# Designing a minibinder for a Bacteroidales peptidase domain

The target is a peptidase S24/S26A/S26B/S26C domain-containing protein from Bacteroidales.

Target sequence: MESMFVFRQYMTDQPNLELKITLPNESMLSEVTSLLQTGHRVKLRARGNSMLPFITGDRDSIILQKKKTVHRGDIVLARIPERGYILHRIIAIRDNEMTLMGDGNLQATELCNRDQICGTVIEIIRNGRYIRCTSVTEQCKAWLWMWLRPLRRYLLAICRIERRLHV

Starting binder sequence: MEKDEKELIDDDGNLYIAIEIYVENDEENKEPYYLFFVFRKDNPDEPYKILKLPPDPDAWERAKKKLLQ

Modelled complex:
Amino acid sequence: MESMFVFRQYMTDQPNLELKITLPNESMLSEVTSLLQTGHRVKLRARGNSMLPFITGDRDSIILQKKKTVHRGDIVLARIPERGYILHRIIAIRDNEMTLMGDGNLQATELCNRDQICGTVIEIIRNGRYIRCTSVTEQCKAWLWMWLRPLRRYLLAICRIERRLHV
Amino acid sequence: MEKDEKELIDDDGNLYIAIEIYVENDEENKEPYYLFFVFRKDNPDEPYKILKLPPDPDAWERAKKKLLQ
């Protein structure tokens, strides 16, 4: 799964666009990073599906805040050279180095340093409900998801079926 | 489901996409606000305008007025 944002070439002359146009987000996320650095909380719509099932792109919004410390299990916005901005979960911390993985990824991981972390997701907004990422329930779900990594393929398939039945 | 992307066409037929983000601060800036990152569809690599507006139901309508005027 690619990073949290995907850029598409603008289609000229097309009377009926079949695919969503994804705007470039580097300038926006640079401004967001500056706001987070000065203590602001920023709400924005999630894009992409690398954080399924915890965050559904184009449906969920997230609230970001820069925290002084980060812990295993936190979902963070990070700027990685050559990759750009990603929104993934910290699955391991070693000294000053963190391993990031999207919840919906089966194997792909990223390495980042603490200074590359722009902010931490503190809440997820789904259908008007606020899901606090710091609650005991959400922390337990995050830990369980990380421990069940070998079964992730099946767990994601079940989540997709469940969502379809509710719709 | 609230859309975070808003579209606008000016009198010359230029298409714009605005992405809305909501900003608040717990300590210093107690009043929240919206930022609208406005892009031209023919040049989406850079923001055309960034508008800061107070958080009310009419924020997008006021942003549209600023863009068209």
């Amino acid at each position: 799964m690619e990073s949290m944002f995907v850029f598409r070439q603008y289609m000229t002359d097309q009377p009926n666009l079949e695919l969503k146009i994804t705007l470039p987000n580097e300038s926006m996320l640079s401004e967001v990073t500056s706001l987070l650095q000065t203590g602001h909380r920023v709400k924005l719509r999630a894009r992409g599906n690398s954080m399924l099932p915890f965050i559904t792109g184009d449906r969920d919004s997230i609230i970001l805040q820069k925290k002084k410390t980060v812990h295993r299990g936190d979902i963070v916005l990070a700027r990685i050279p050559e990759r750009g901005y990603i929104l993934h979960r910290i699955i391991a911390i070693r000294d000053n180095e963190m391993t990031l993985m999207g919840d919906g990824n089966l194997q792909a991981t990223e390495l980042c340093n603490r200074d590359q972390i722009c902010g931490t997701v503190i809440e997820i907004i789904r259908n008007g409900r606020y899901i606090r990422c710091t609650s005991v329930t959400e922390q337990c779900k995050a830990w369980l998801w990380m421990w069940l990594r070998p079964l992730r393929r099946y767990l994601l398939a079940i989540c997709r079926i469940e969502r379809r039945l509710h719709v | 489901m609230e859309k975070d992307e808003k579209e606008l066409i000016d009198d010359d037929g230029n298409l714009y996409i605005a992405i809305e983000i909501y900003v608040e601060n717990d300590e210093e800036n107690k009043e929240p606000y919206y930022l609208f990152f406005v892009f031209r569809k023919d040049n989406p690599d850079e923001p055309y305008k960034i508008l800061k507006l107070p958080p009310d139901p009419d924020a997008w309508e006021r942003a549209k007025k600023k863009l068209l005027q």

Nothing here is measured in a lab: every structure and outcome is a computed prediction.

## Mutant 1

Q: How do the binder substitutions Glu5→Asp, Ile21→Phe, Lys41→Leu and Asp45→Tyr together change binding?

A: They leave predicted binding about as it is. Asp5 keeps the salt bridge to target Arg47. In strand 2, where binder Ile21 rests on target Met28, the larger Phe21 also reaches target Val32, Val42 and Leu44. The pose shifts, and in a binder loop Leu41 meets target Ile21 while Tyr45 only grazes target Pro24. The added contacts bring no net gain, so the starting design remains the parent, the best design so far.

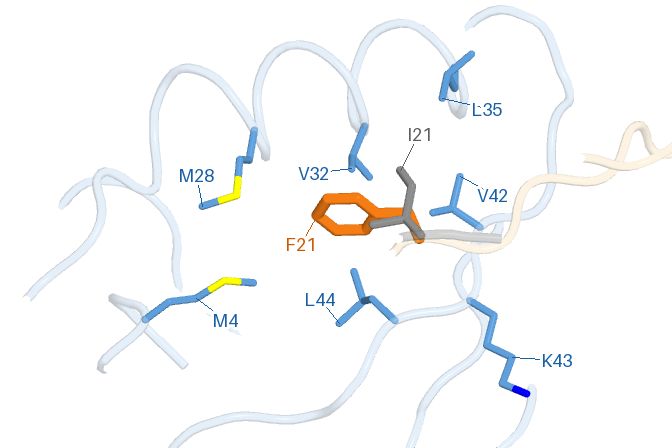
Binder Ile21→Phe, with the old side chain gray, the new one orange, and target residues including Met28, Val32, Val42 and Leu44 blue. Each close-up shows one of several predicted models, with close polar atoms joined by dashes; a bond that most other predictions lack is treated as absent in the text.

## Mutant 2

Q: Is Tyr33→Ile, in the binder's strand 3, a gain-of-affinity substitution?

A: No, it reduces predicted affinity. Tyr33 only brushes target Leu35 and His40, yet the mutant cannot be placed reliably on the target. Such light contacts do not explain the loss.

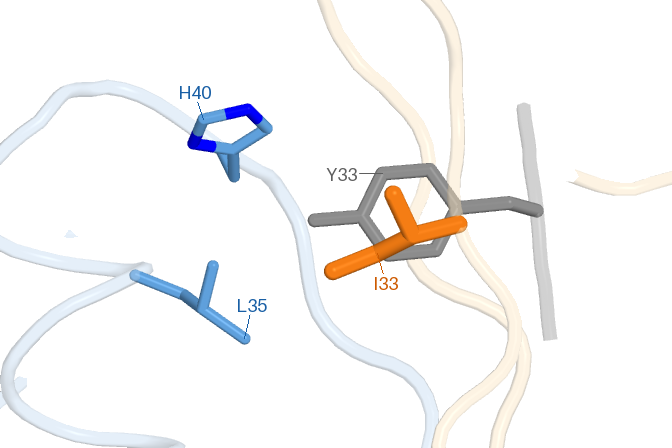
Binder Tyr33→Ile beside target Leu35 and His40.

## Mutant 3

Q: What consequence do Ile21→Phe, Glu24→Thr, Pro44→Phe and Pro47→Thr have for the binder's hold on the target?

A: Predicted binding becomes weaker, and the pose is uncertain. In the parent, Ile21 touches target Met28, Glu24 pairs its backbone with target Arg41, and the loop prolines 44 and 47 lie against target Pro24 and Ser27. Phe21 is tolerated in mutant 1, which casts suspicion on the other changes, but none is tested alone.

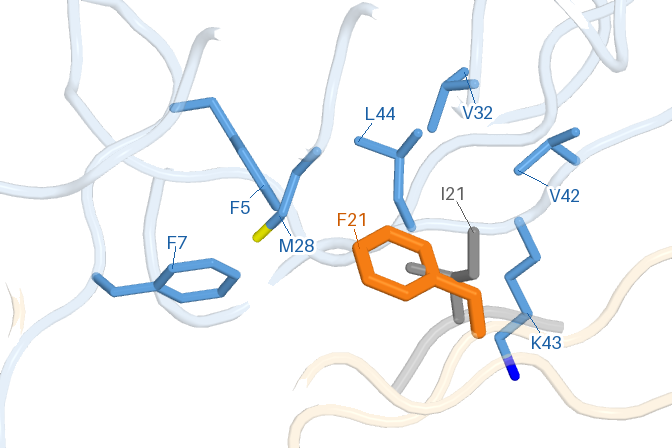
Binder Ile21→Phe among target residues including Met28, Val32, Val42 and Leu44.

## Mutant 4

Q: What would you predict for target engagement after Leu15→Val, Ile17→Leu and Val23→Tyr, all in the binder's strand 2?

A: Probably weaker engagement, with no dependable pose. In the parent, Leu15 has no lasting contact, Ile17 grazes target Leu23, and Val23 nestles against target Leu35 and His40. Tyrosine may be too bulky for that spot, though the three effects cannot be separated.

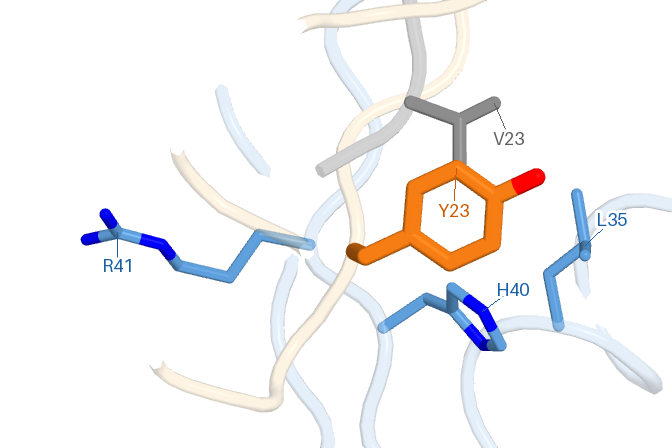
Binder Val23→Tyr laid onto the parent's pose, near target Leu35, His40 and Arg41.

## Mutant 5

Q: Is the binder combination Leu15→Ile, Asn25→Asp and Asp45→Ser affinity-enhancing, affinity-reducing or affinity-neutral?

A: Affinity-neutral, as modelled. Binder position 15 still lacks a steady partner, 25 still leans on target His40, and 45 still skims target Ser27. The pose shifts and binder Asp26 gains a backbone hydrogen bond to target Gly39, without evident benefit.

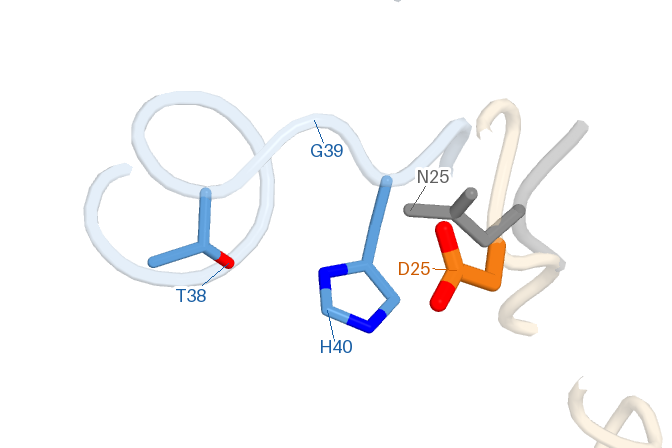
Binder Asn25→Asp beside target Thr38, Gly39 and His40.

## Mutant 6

Q: How does binder Asp4→Glu change binding?

A: It erodes predicted binding. In the parent's opening loop, Asp4 lies against target Arg45 and forms a salt bridge with target Arg47; with Glu4, no trustworthy pose emerges. Glutamate keeps the charge but adds a methylene, which suggests that the reach of the acid matters here.

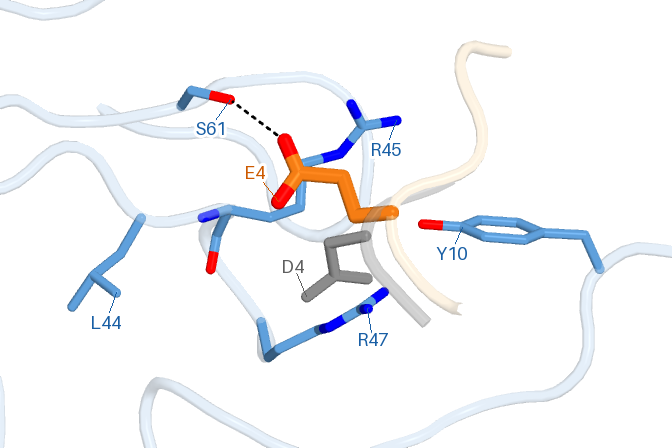
Binder Asp4→Glu with target residues including Arg45 and Arg47.

## Mutant 7

Q: Does Asn25→His, at the end of the binder's strand 2, bring a gain of affinity?

A: No, predicted affinity is essentially unchanged. Histidine rests on target His40, as asparagine and aspartate do, so this position appears to accept several polar side chains.

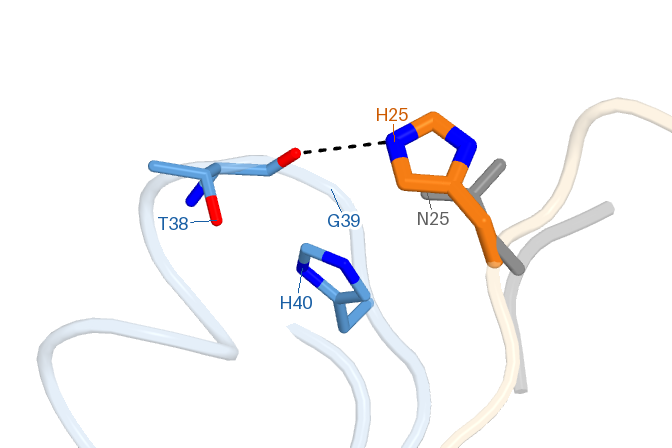
Binder Asn25→His beside target Thr38, Gly39 and His40.

## Mutant 8

Q: What consequence does Met1→Tyr, at the binder's N-terminus, have for binding?

A: Binding is predicted to weaken. Met1 lies against target Arg59, whereas the tyrosine mutant has no convincing placement. Flexible methionine may fit this parent more easily than a rigid ring, but the contacts leave the cause open.

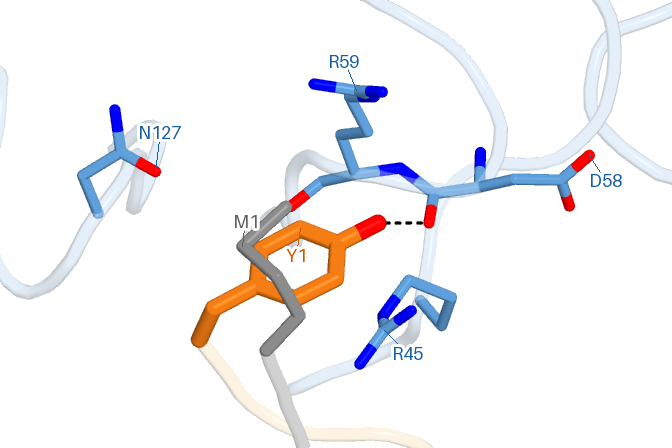
Binder Met1→Tyr near target Arg45, Asp58, Arg59 and Asn127.

## Mutant 9

Q: What do you expect Ile50→Lys, in the binder's strand 4, to do to target engagement?

A: Probably no change in engagement. Ile50 scarcely reaches Glu31 on the target's helix, while Lys50, in a shifted pose, lies against it and forms a salt bridge. The cost of taking charged groups out of water may offset the attraction.

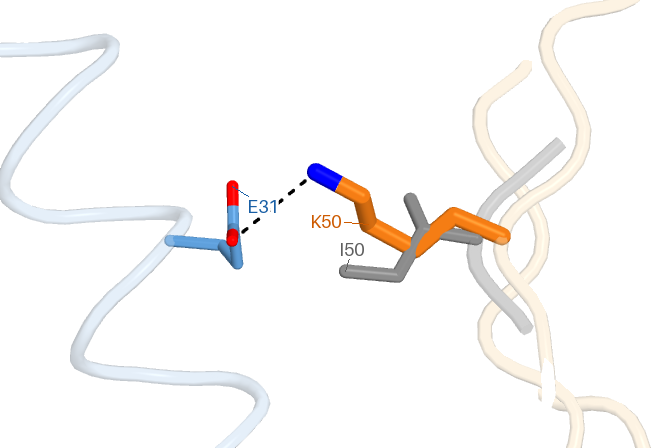
Binder Ile50→Lys beside target Glu31, with the parent laid onto the new pose.

## Mutant 10

Q: How would you categorise binder Glu2→Arg, Val23→Ile, Phe37→Leu and Asp45→Lys together: enhancing, reducing or neutral for affinity?

A: Affinity-reducing, by prediction, and no reliable pose remains. In the parent, Glu2 makes a backbone hydrogen bond to target Arg45, Val23 meets target Leu35 and His40, Phe37 covers target Met28 and Glu31, and Asp45 is marginal. An arginine near the target's arginines or the loss of an aromatic ring could hurt, but neither is isolated.

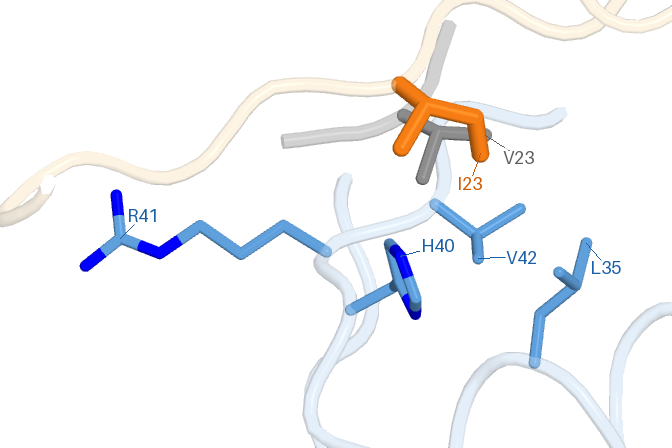
Binder Val23→Ile with target Leu35, His40, Arg41 and Val42.

## Mutant 11

Q: Briefly, how does Asp26→Ile, in the binder loop after strand 2, change binding?

A: It boosts predicted binding, and this mutant becomes the parent. Asp26 forms a salt bridge with target Arg41. As the pose shifts, Ile26 instead settles against target Gly39, His40, Arg41 and Gln65, with a backbone hydrogen bond to that glycine. The same bond appears in mutant 5 without a gain, so the broader packing is the likelier reason.

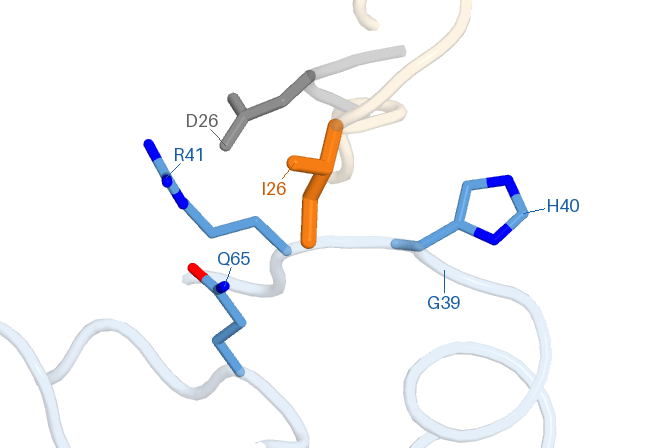
Binder Asp26→Ile with target Gly39, His40, Arg41 and Gln65.

## Mutant 12

Q: Is binder Glu2→Asp a gain-of-affinity substitution?

A: No, computed affinity stays about the same. In this parent, loop residue Glu2 has no persistent contact, and Asp2 only brushes target Arg45 in a shifted pose. Little seems to depend on the length of this acid, and Glu2 stays.

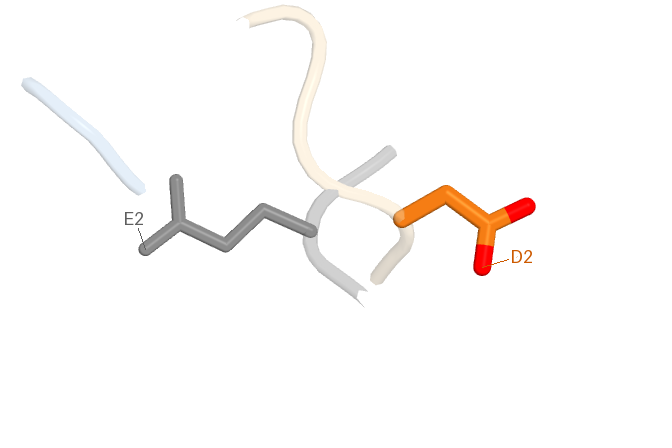
Binder Glu2→Asp, with no target residue close enough to be drawn.

## Mutant 13

Q: What follows for binding from Pro47→Ile, in the binder loop before strand 4?

A: Predicted binding becomes stronger, and Ile47 is carried forward. Both side chains sit against target Ser27, but the pose shifts, bringing binder Phe39 onto target Leu23 and binder Ile50 onto target Glu31. Removing proline's backbone constraint may let the neighbouring strands settle more closely.

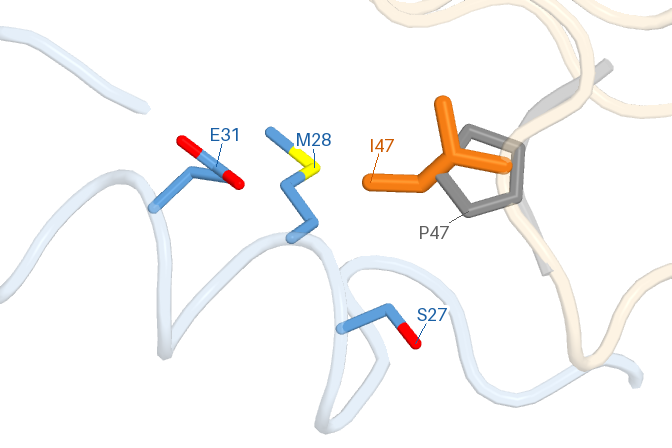
Binder Pro47→Ile near target Ser27, Met28 and Glu31.

## Mutant 14

Q: Can you predict how Phe39→Leu, in the binder's strand 3, affects target engagement?

A: Much weaker engagement is expected. Phe39 presses on target Leu23 and Asn25, whereas Leu39 hardly reaches the former. The pose shifts, binder Ile17 loses target Leu23, binder Ile21 loses target Val42, and binder Asp45 loses a backbone hydrogen bond to target Ser27. Hydrophobicity alone seems insufficient: the broad ring may seat the surrounding interface.

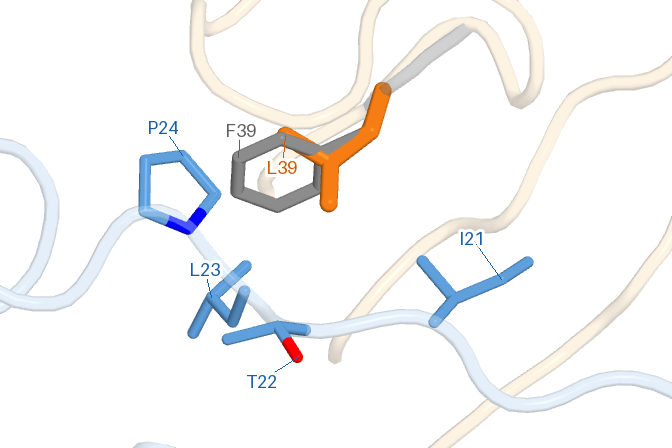
Binder Phe39→Leu near target Ile21, Thr22, Leu23 and Pro24, with the parent laid onto the new pose.

## Mutant 15

Q: Is binder Ile21→Gln affinity-enhancing, affinity-reducing or affinity-neutral?

A: Strongly affinity-reducing, as predicted. The parent's Ile21 sits against target Val42 and Leu44, and the mutant has no credible pose. A polar amide would probably lack hydrogen-bond partners in this greasy patch, a reading that also fits the tolerance of nonpolar phenylalanine in mutant 1.

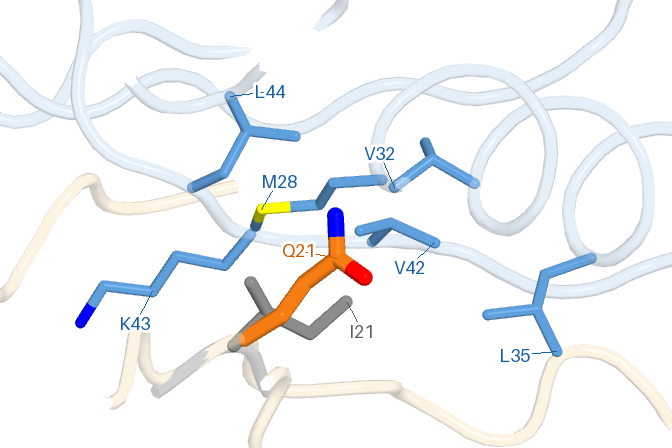
Binder Ile21→Gln laid onto the parent's pose, among target residues including Met28, Val42 and Leu44.

## Mutant 16

Q: How do binder Met1→Tyr, Lys6→Arg, Glu31→Pro and Ile50→Lys together change binding?

A: They boost predicted binding, and all four pass into the parent. Binder position 1 trades packing against target Arg59 for a light touch on target Arg45 and Asp58. Position 50 trades packing for a salt bridge with target Glu31. Binder positions 6 and 31 have no steady contacts before or after. Alone in the starting design, Tyr1 is harmful and Lys50 neutral, so context seems to matter and no single substitution earns the credit.

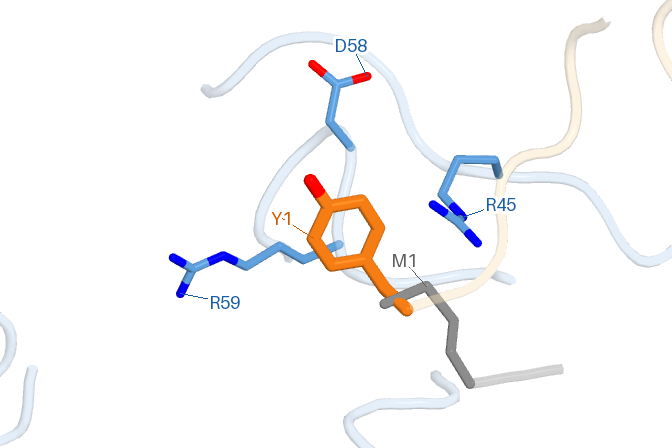
Binder Met1→Tyr near target Arg45, Asp58 and Arg59.

## Mutant 17

Q: Do binder Ile9→Val, Lys64→Ala and Leu68→Lys add up to a gain of affinity?

A: Yes, predicted affinity improves, and all three are kept. Position 9 lies in strand 1 and the others in the binder's helix, and none holds a contact with the target before or after. Elsewhere, binder Asp4 gains a salt bridge to target Arg45. The effect may be indirect, and the contacts do not reveal which substitution is responsible.

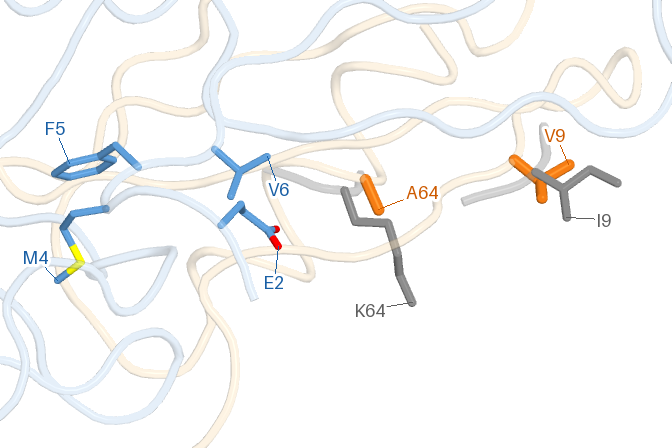
Binder Ile9→Val and Lys64→Ala, with target Glu2, Met4, Phe5 and Val6.

## The best design and what the target favors

Mutant 17 is the best overall, predicted to be far better than the start and to have a confidently placed interface. It carries Met1→Tyr, Lys6→Arg, Ile9→Val, Asp26→Ile, Glu31→Pro, Pro47→Ile, Ile50→Lys, Lys64→Ala and Leu68→Lys.

Final binder sequence: YEKDERELVDDDGNLYIAIEIYVENIEENKPPYYLFFVFRKDNPDEIYKKLKLPPDPDAWERAAKKLKQ

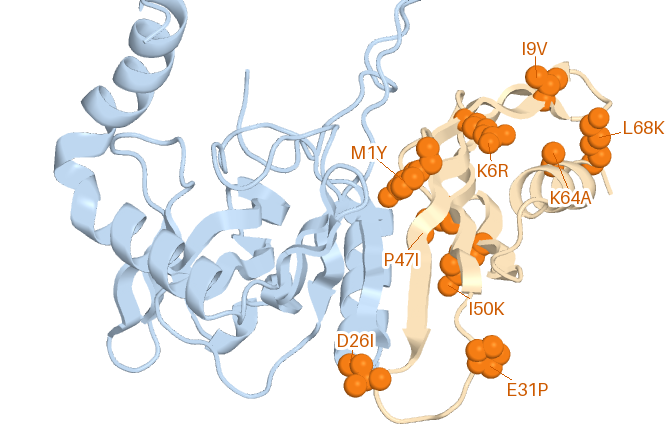
The whole final complex, with the target pale blue, the binder pale orange, and side chains that differ from the start as orange spheres.

The predictions favor a binder strand that pairs with the target's own, through backbone hydrogen bonds from binder Tyr22, Glu24 and Ile26 to target Lys43, Arg41 and Gly39. Beside that pairing they favor a nonpolar face: binder Ile17 and Ile19 on target Leu23, Ile21 on target Val42, Val23 on target Leu35, and the rings of Phe37 and Phe39 on target Met28 and Leu23. Isoleucines at binder loop positions 26 and 47 are the only substitutions that each bring a predicted gain alone.

Around this core, the favored design matches charges, with binder Asp4 and Glu5 facing target Arg47, Asp4 also reaching target Arg45, Glu24 facing target Arg41, and Lys50 facing target Glu31. An added salt bridge does not by itself ensure a predicted gain. Binder position 2 accepts either acid, and position 25 several polar residues.

Above all, the predictions favor keeping binder position 21 nonpolar and position 39 aromatic, since glutamine at the first and leucine at the second bring the largest losses. They also argue against lengthening binder Asp4 or replacing Tyr33 with isoleucine and, less certainly, against enlarging Val23, which is only ever changed alongside other residues.